# Nanobody variants against a Bacteroidota Ig-like domain protein

The target was a bacterial Ig-like domain-containing protein from Bacteroidota, and the sequence used may represent a single domain. Its binding site comprised β-strands and neighboring loops, with small polar, aliphatic and acidic side chains. All structures and binding effects described here were computed, and no binder was made or tested.

Target sequence: MWIKKNADGSSNSFNFTPPSGSAAQVKEVLFPIAEVQVPAYAATLAVTIKQMETFLQPATLTGAVTINVTVDAQVTPGAKLHLKLTADGTQCIATIGTGFDAAAPDLTVAISSTVFKSYTYDGTAFVPS

Starting nanobody (VHH, 119 residues): QVQLVESGGGLVQPGGSLRLSCAASGSGLEMYYTGWYRQAPGEQRESVASMDSKGNTDYADSVKGRFTISRDNAKNTVALQMNSLKPEDTAVYYCHANIPLGRLKYQYWGQGTQVTVSS

Computed backbone of the complex, before any changes:
């Protein structure tokens, strides 16, 4: 939830009908906190999603990886997860594992390539966007 | 409850072959992603071979050309054919699978099967 502070000391939350506010304070509310996570390569990555927008950018893959996510309680439906996977000297399979919808496909990251995939949280699982 | 059961481990001489098998218990299952991992004493568990839902495979460099992963969805099994075995291949081998149940995918691990390559 985003909080806007008005010049008179009052506060507005992001979840209410957008009010007229100062352009500077409205601008700050409209740029939500995005977290960037850059875990080191491991065959199994356990990632906790803590914000309403997350960029997950593991270090360059050196083999197969399974990506499992857990969602913190403050994260609500509509949260976005943006995955960036990079392979260098070998093709790698990234398994899209727990926390994702069962229909979410695994990703093949070709040699010397980068794959981008985005997901939206529906309250139960991250669903491909 | 889904359980993965490995078989086929044992003692073999260098240059020999073994075939590991992993069966998933349960009806109506599909092994969406499957893989074999191994762990030698004092080492971290490492990925050996994997297969995604489309049949694409990935192998550790140390086993390429010697090991082959295969899957039989009708029998809910996955196998690892291990040829030209070396003492360095000595480890406990674990089956791993992602299996969709309802809207979610769940990870399962087998109990492990010992492979020993020695004279």
């Amino acid at each position: 939830m985003w909080i806007k502070k008005n010049a008179d000391g009052s506060s507005n939350s992001f979840n209410f009908t957008p009010p007229s506010g100062s352009a500077a304070q409205v601008k700050e509310v409209l740029f939500p906190i995005a977290e960037v996570q850059v875990p080191a390569y491991a065959a199994t990555l356990a990632v906790t999603i803590k914000q309403m927008e997350t960029f997950l950018q593991p270090a360059t893959l050196t083999g197969a990886v399974t990506i499992n996510v857990t969602v913190d309680a403050q994260v609500t439906p509509g949260a976005k997860l943006h995955l960036k996977l990079t392979a260098d000297g070998t093709q790698c399979i990234a398994t899209i594992g727990t926390g994702f919808d069962a229909a979410a496909p695994d990703l093949t990251v070709a040699i010397s390539s980068t794959v981008f995939k985005s997901y939206t949280y529906d309250g139960t699982a991250f669903v491909p966007s | 409850q889904v359980q993965l059961v490995e078989s086929g481990g044992g003692l073999v001489q260098p240059g020999g072959s073994l075939r590991l098998s992993c069966a998933a218990s349960g009806s109506g299952l599909e092994m969406y992603y499957t893989g074999w991992y191994r762990q030698a004493p004092g080492e971290q568990r490492e990925s050996v071979a994997s297969m995604d839902s489309k049949g694409n495979t990935d192998y550790a460099d140390s086993v390429k050309g010697r090991f082959t992963i295969s899957r039989d969805n009708a029998k809910n099994t996955v196998a690892l054919q291990m040829n030209s075995l070396k003492p360095e291949d000595t480890a406990v081998y674990y089956c791993h699978a992602n299996i969709p149940l309802g809207r979610l995918k769940y990870q399962y691990w087998g109990q492990g099967t010992q492979v020993t390559v020695s004279s």

Numbering is sequential along each chain and follows no antibody scheme. In the starting model, binder Tyr33 and Asn98 rested on target Thr95, and binder Asp52 and Asp58 on target Ile93. In the third binding loop, CDR3, Arg103 formed salt bridges with target Asp101 and Asp122, while Lys105 hydrogen-bonded to the target backbone. A script chose the substitutions, and each variant was built on and compared with the current lead.

## 1. Y32R, T57S and P100Y

The verdict on Y32R, T57S and P100Y together was a predicted destabilization of binding. Binder Tyr32 (CDR1) had made no stable contact, Thr57 (CDR2) had grazed target Gln91 and Ile93, and Pro100 (CDR3) had grazed target Ala102. The variant could not be placed reliably, and no single cause could be assigned.

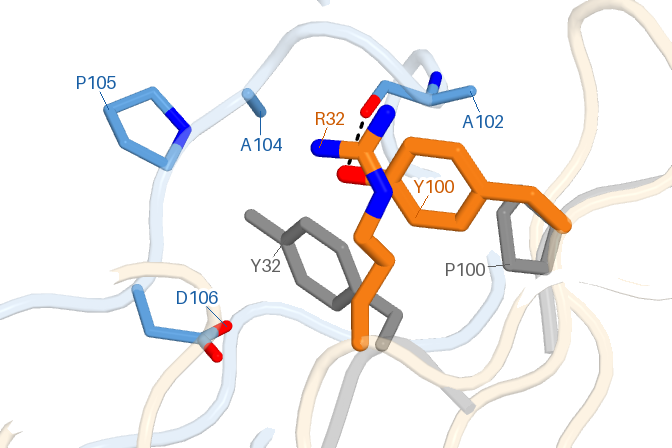
P100Y and Y32R are shown with target Ala102, Ala104, Pro105 and Asp106, with old side chains gray, new ones orange and target residues blue. Each close-up shows one of several predicted models, with close polar atoms joined by dashes; the text follows the consensus of the predictions, so the two can differ.

## 2. Y32R and L104I

The predicted affinity conferred by Y32R with L104I trailed that of the current lead. Binder Leu104 (CDR3) had lightly touched target Phe100, Ala102, Thr124 and Ala125. Isoleucine branches closer to the backbone and might have strained the loop, but the binding geometry was uncertain and the two effects were inseparable.

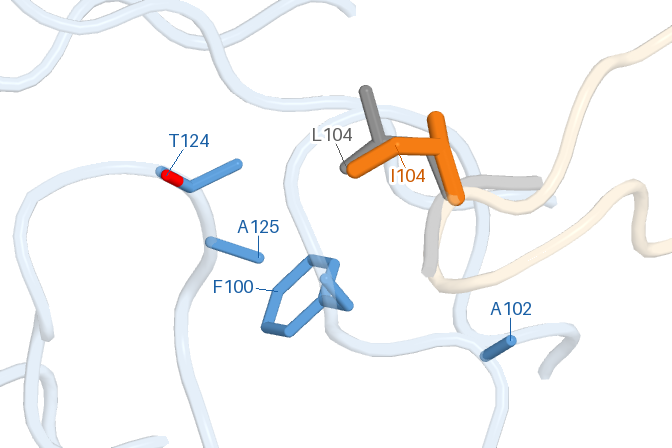
L104I is shown with target Phe100, Ala102, Thr124 and Ala125.

## 3. Y32R, Y33N and K54D

Y32R, Y33N and K54D were jointly favorable for predicted binding. In CDR1, Arg32 gained a hydrogen bond to the backbone of target Ala102. Asn33 kept tyrosine's packing on target Thr95 and added hydrogen bonds to that residue and, through its own backbone, to target Asp106. Binder position 54 (CDR2) had no stable contact before or after, while binder Lys105 gained packing on target Phe100.

Polar CDR1 side chains plausibly suited this polar surface, although no substitution was isolated. The variant became the current lead.

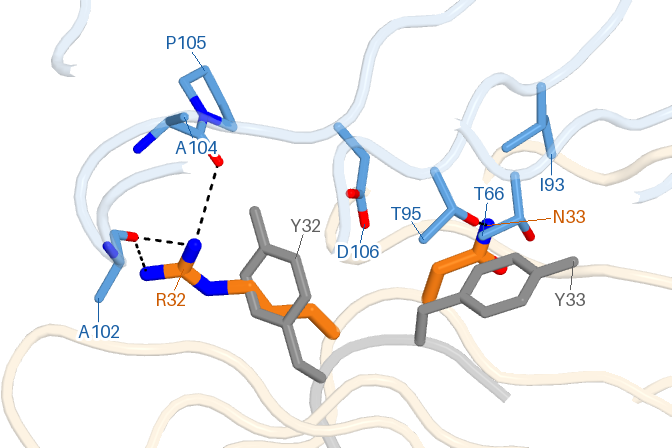
Y33N and Y32R are shown with target residues including Thr95, Ala102 and Asp106.

## 4. P100M and G102V

The main finding for P100M with G102V was a greatly weakened predicted interaction. Both original CDR3 residues had only brushed target Ala102, yet the variant had no dependable bound model. Proline restricts the backbone and glycine permits tight turns, so the loop's shape may have suffered.

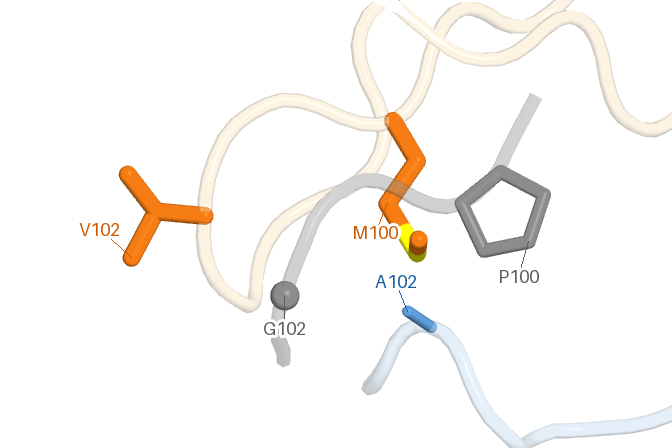
P100M and G102V are shown with target Ala102.

## 5. P100A

With P100A, predicted binding deteriorated relative to the current lead. Alanine, like proline, made only marginal contact with target Ala102. Elsewhere, binder Asp58 lost a hydrogen bond to the backbone of target Ile93, suggesting that the effect reached CDR2.

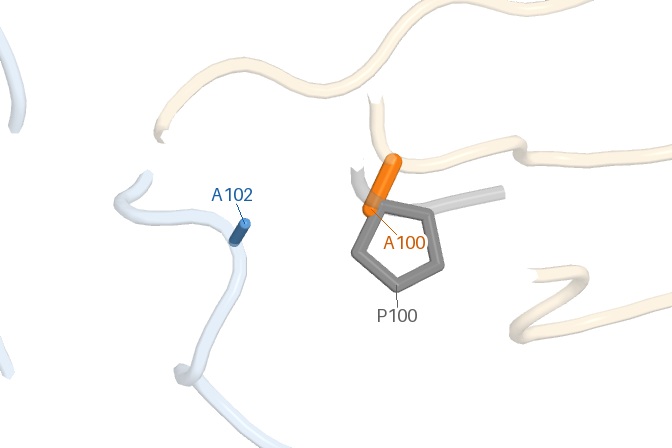
P100A is shown with target Ala102.

## 6. T34S

The model indicated that T34S left the interface essentially intact. Neither threonine nor serine at this CDR1 position contacted the target consistently, so removing a methyl group apparently mattered little. The current lead was retained.

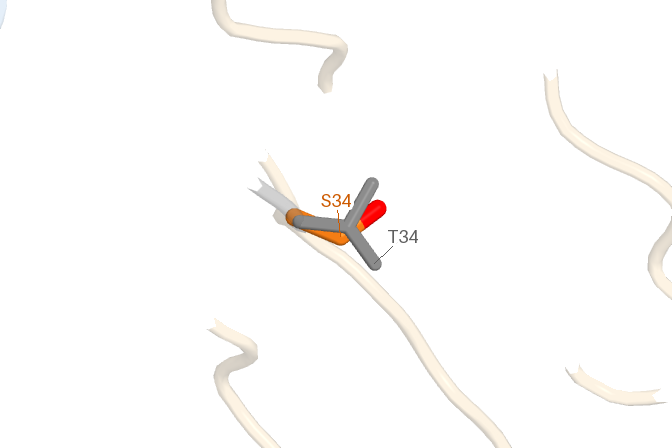
T34S is shown, with no target residue near enough to be drawn.

## 7. N56W and K105I

N56W combined with K105I was predicted to destabilize binding. In CDR2, Trp56 packed on target Gln91 and Ile93, whereas asparagine had rested on target Thr108. Binder Ile105 still met target Gly97 and Ala102 but lost lysine's packing on Phe100 and its hydrogen bonds to the backbone of Ile96 and Ala104. Binder Asp52, Thr57 and Asp58 also lost hydrogen bonds. The added hydrophobic surface apparently did not compensate.

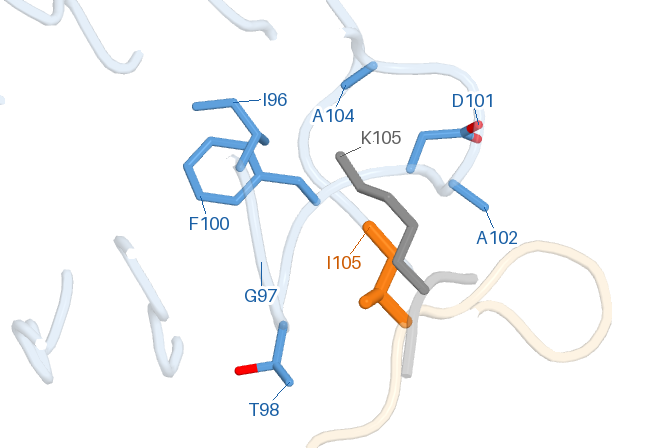
K105I is shown with target residues including Ile96, Gly97, Phe100 and Ala104.

## 8. N33K, S50F and N98A

The computed affinity with N33K, S50F and N98A fell far below that of the current lead. Binder Asn33 had hydrogen-bonded to target Thr95 and Asp106, Asn98 (CDR3) had packed on Thr95, and Ser50 (CDR2) had skimmed target Ala64 and Ile93. No convincing complex emerged. Lost amide contacts, crowding by the larger side chains, or both may have contributed.

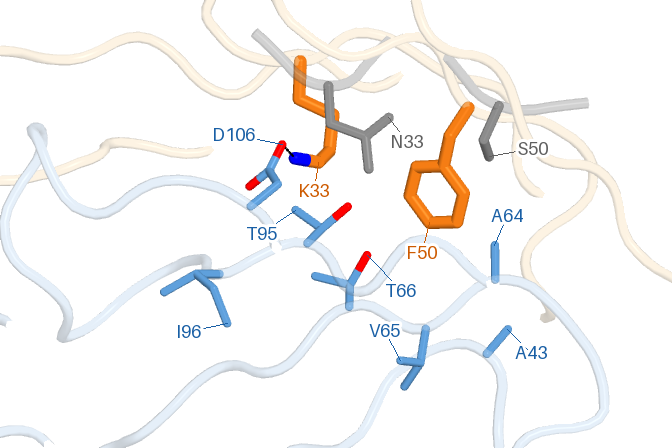
N33K and S50F are shown with target residues including Ala64, Thr95 and Asp106.

## 9. K105G

K105G was strongly unfavorable for predicted binding. Binder Lys105 had laid its aliphatic chain against target Gly97, Phe100 and Ala102 and hydrogen-bonded to the backbone of Ile96 and Ala104. Glycine offers neither that chain nor its amine, and the variant's placement became unreliable. This single substitution pointed to lysine as an anchor.

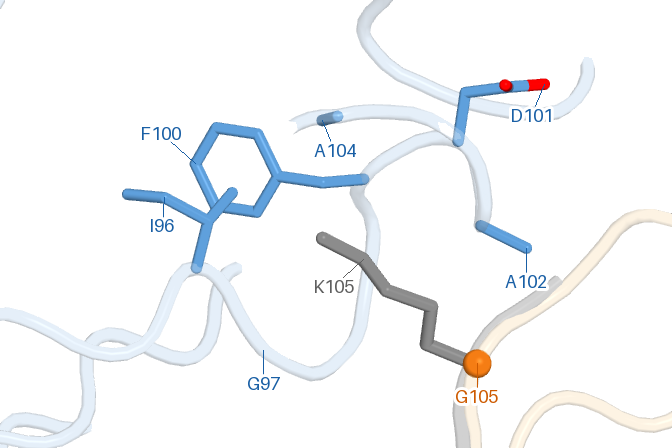
K105G is shown with target residues including Ile96, Phe100 and Ala104.

## 10. T34S and D58Y

The key result for T34S with D58Y was a stronger predicted interaction. Binder Ser34 again made no stable contact. In CDR2, Tyr58 gave up aspartate's hydrogen bonds to the backbone of target Ala64 and Ile93, but kept packing on both and extended it to Gly63.

Because T34S alone had been neutral, the likelier cause was the aromatic ring covering this small nonpolar patch. Both substitutions were carried forward.

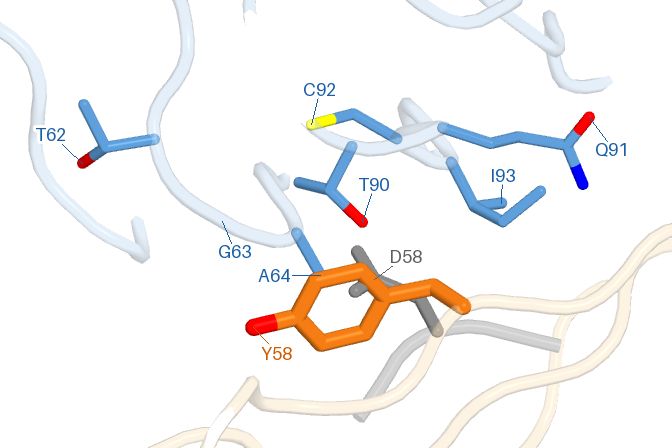
D58Y is shown with target residues including Gly63, Ala64 and Ile93.

## 11. R32L and G102N

Relative to the current lead, R32L with G102N worsened predicted binding. Binder Leu32 could not supply arginine's hydrogen bond to the backbone of target Ala102 and merely grazed Ala102 and Asp106. Binder Asn102, like glycine, hardly met the target, and binder Arg103 lost its packing on target Thr124. The missing hydrogen bond was a plausible cause, as was an altered CDR3 turn.

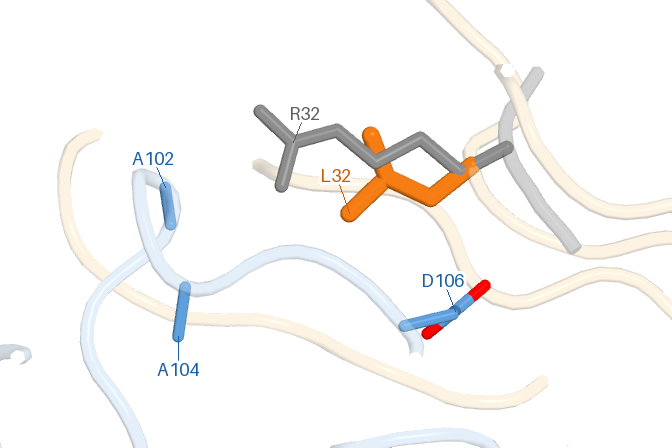
R32L is shown with target Ala102, Ala104 and Asp106.

## 12. L104R

In the model, L104R left the interface about as strong as before. Binder Arg104 only brushed target Ala102 and Thr124, much as leucine had, although binder Arg103 lost its packing on Thr124. The added charge found no partner, and the substitution was not kept.

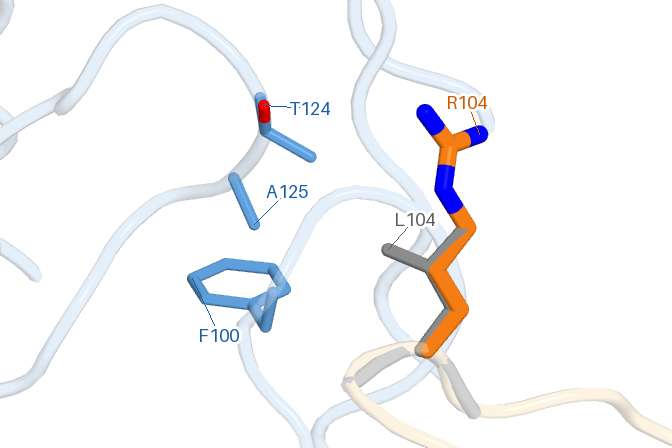
L104R is shown with target Phe100, Thr124 and Ala125.

## 13. T57F and R103D

T57F with R103D was predicted to be severely destabilizing for binding. Binder Thr57 had made a backbone hydrogen bond to target Gln91. Binder Arg103 had formed salt bridges with target Asp101 and Asp122, paired its backbone with Ala102 and packed on Thr124. No reliable bound arrangement remained. Repulsion between carboxylates was a likely factor, although T57F was not examined separately.

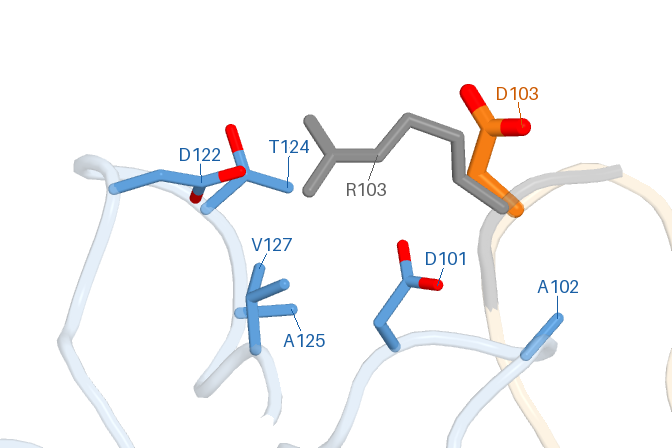
R103D is shown with target residues including Asp101, Asp122 and Thr124.

## 14. P100S

The expected affinity conferred by P100S lagged far behind that of the current lead. Binder Pro100 had scarcely contacted target Ala102, and the serine variant could not be positioned with confidence. Direct contacts did not explain the result, though a polar hydroxyl may have disturbed the loop.

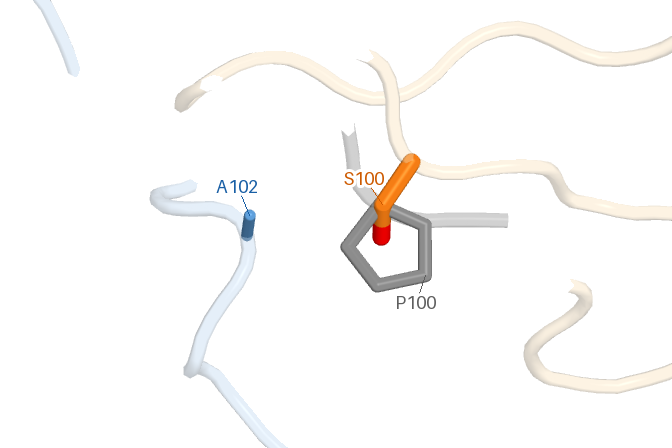
P100S is shown with target Ala102.

## 15. P100A

P100A was highly favorable for predicted binding and was carried forward. Binder Ala100 still only grazed target Ala102, but binder Lys105 gained a backbone hydrogen bond to target Thr98. Binder Asp52 lost its contacts with target Ile93 and Thr108.

The same substitution had been unfavorable in variant 5, before T34S and D58Y. One interpretation is that alanine let CDR3 settle differently, and that Tyr58 packing tolerated this shift better than Asp58 hydrogen bonding had.

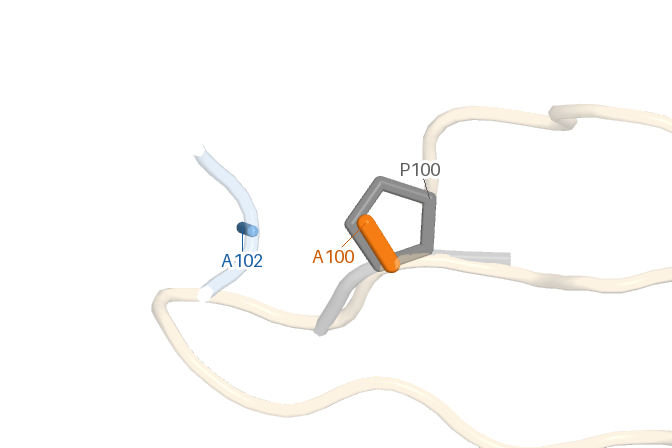
P100A is shown with target Ala102.

## 16. S50D

The central observation for S50D was a much weaker predicted interaction. Binder Ser50 had lightly touched target Ile93, and aspartate made similarly marginal contact with Ala64, Ile93 and Thr95. Binder Asp52 regained its contacts and Asn33 shifted its packing from target Ile93 to Thr95, but binder Asn98 lost a hydrogen bond to target Asp106. Placing an unpaired charge against these uncharged residues was probably costly.

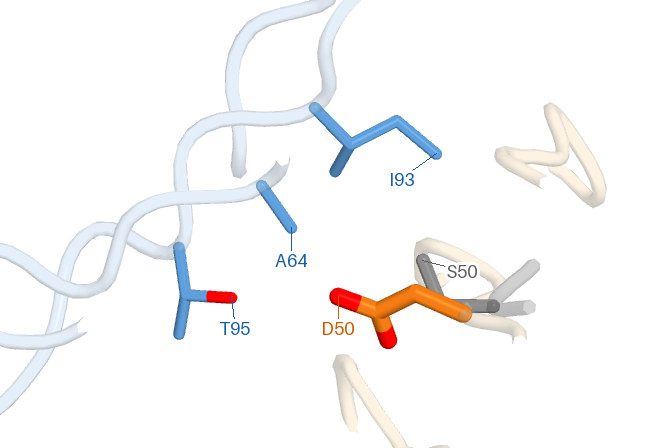
S50D is shown with target Ala64, Ile93 and Thr95.

## 17. L104F

With L104F, predicted binding improved over the current lead. Binder Phe104 packed on target Thr124, which leucine had only grazed, and binder Arg103 gained packing on target Asp101. The broad ring presumably provided a surface that neither leucine nor arginine had offered. The substitution was kept.

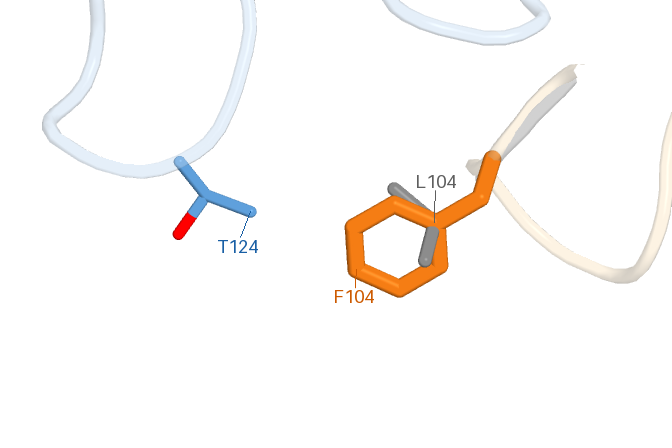
L104F is shown with target Thr124.

## Final design and interface requirements

Variant 17 was the best design overall, with a confidently modelled interface and far better predicted binding than the starting nanobody. It carried Y32R, Y33N, T34S, K54D, D58Y, P100A and L104F.

Final sequence: QVQLVESGGGLVQPGGSLRLSCAASGSGLEMRNSGWYRQAPGEQRESVASMDSDGNTYYADSVKGRFTISRDNAKNTVALQMNSLKPEDTAVYYCHANIALGRFKYQYWGQGTQVTVSS

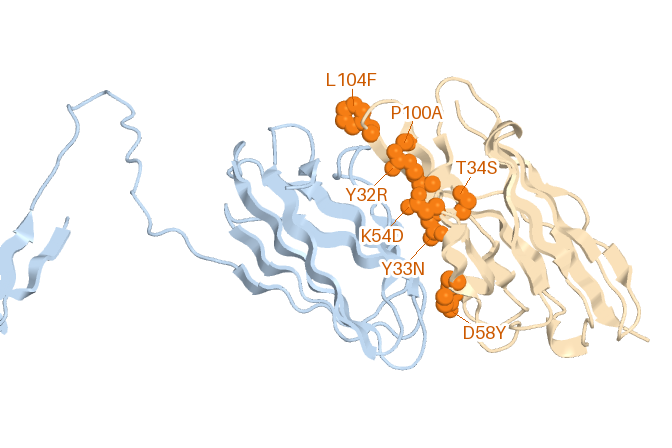
The final complex is shown with the target pale blue, the binder pale orange and side chains that differ from the start as orange spheres.

The predictions favored a CDR3 anchored by two long, basic side chains: Arg103 against target Asp101 and Asp122, and Lys105 along the target backbone from Ile96 to Ala104. They also favored binder Asn33 and Asn98 near target Thr95 and Asp106, and binder Arg32 hydrogen-bonding to target Ala102, although these were never varied singly. Aromatic rings suited binder position 58, over target Gly63, Ala64 and Ile93, and binder position 104, against target Thr124. Alanine was preferred at binder position 100 only once Ser34 and Tyr58 were present.

The predictions argued against removing the binder's Lys105 side chain, or placing aspartate at its position 50 or serine at 100. On evidence from combined substitutions, they also disfavored an acid at binder position 103, bulky residues at 50 or 100, and replacement of Gly102.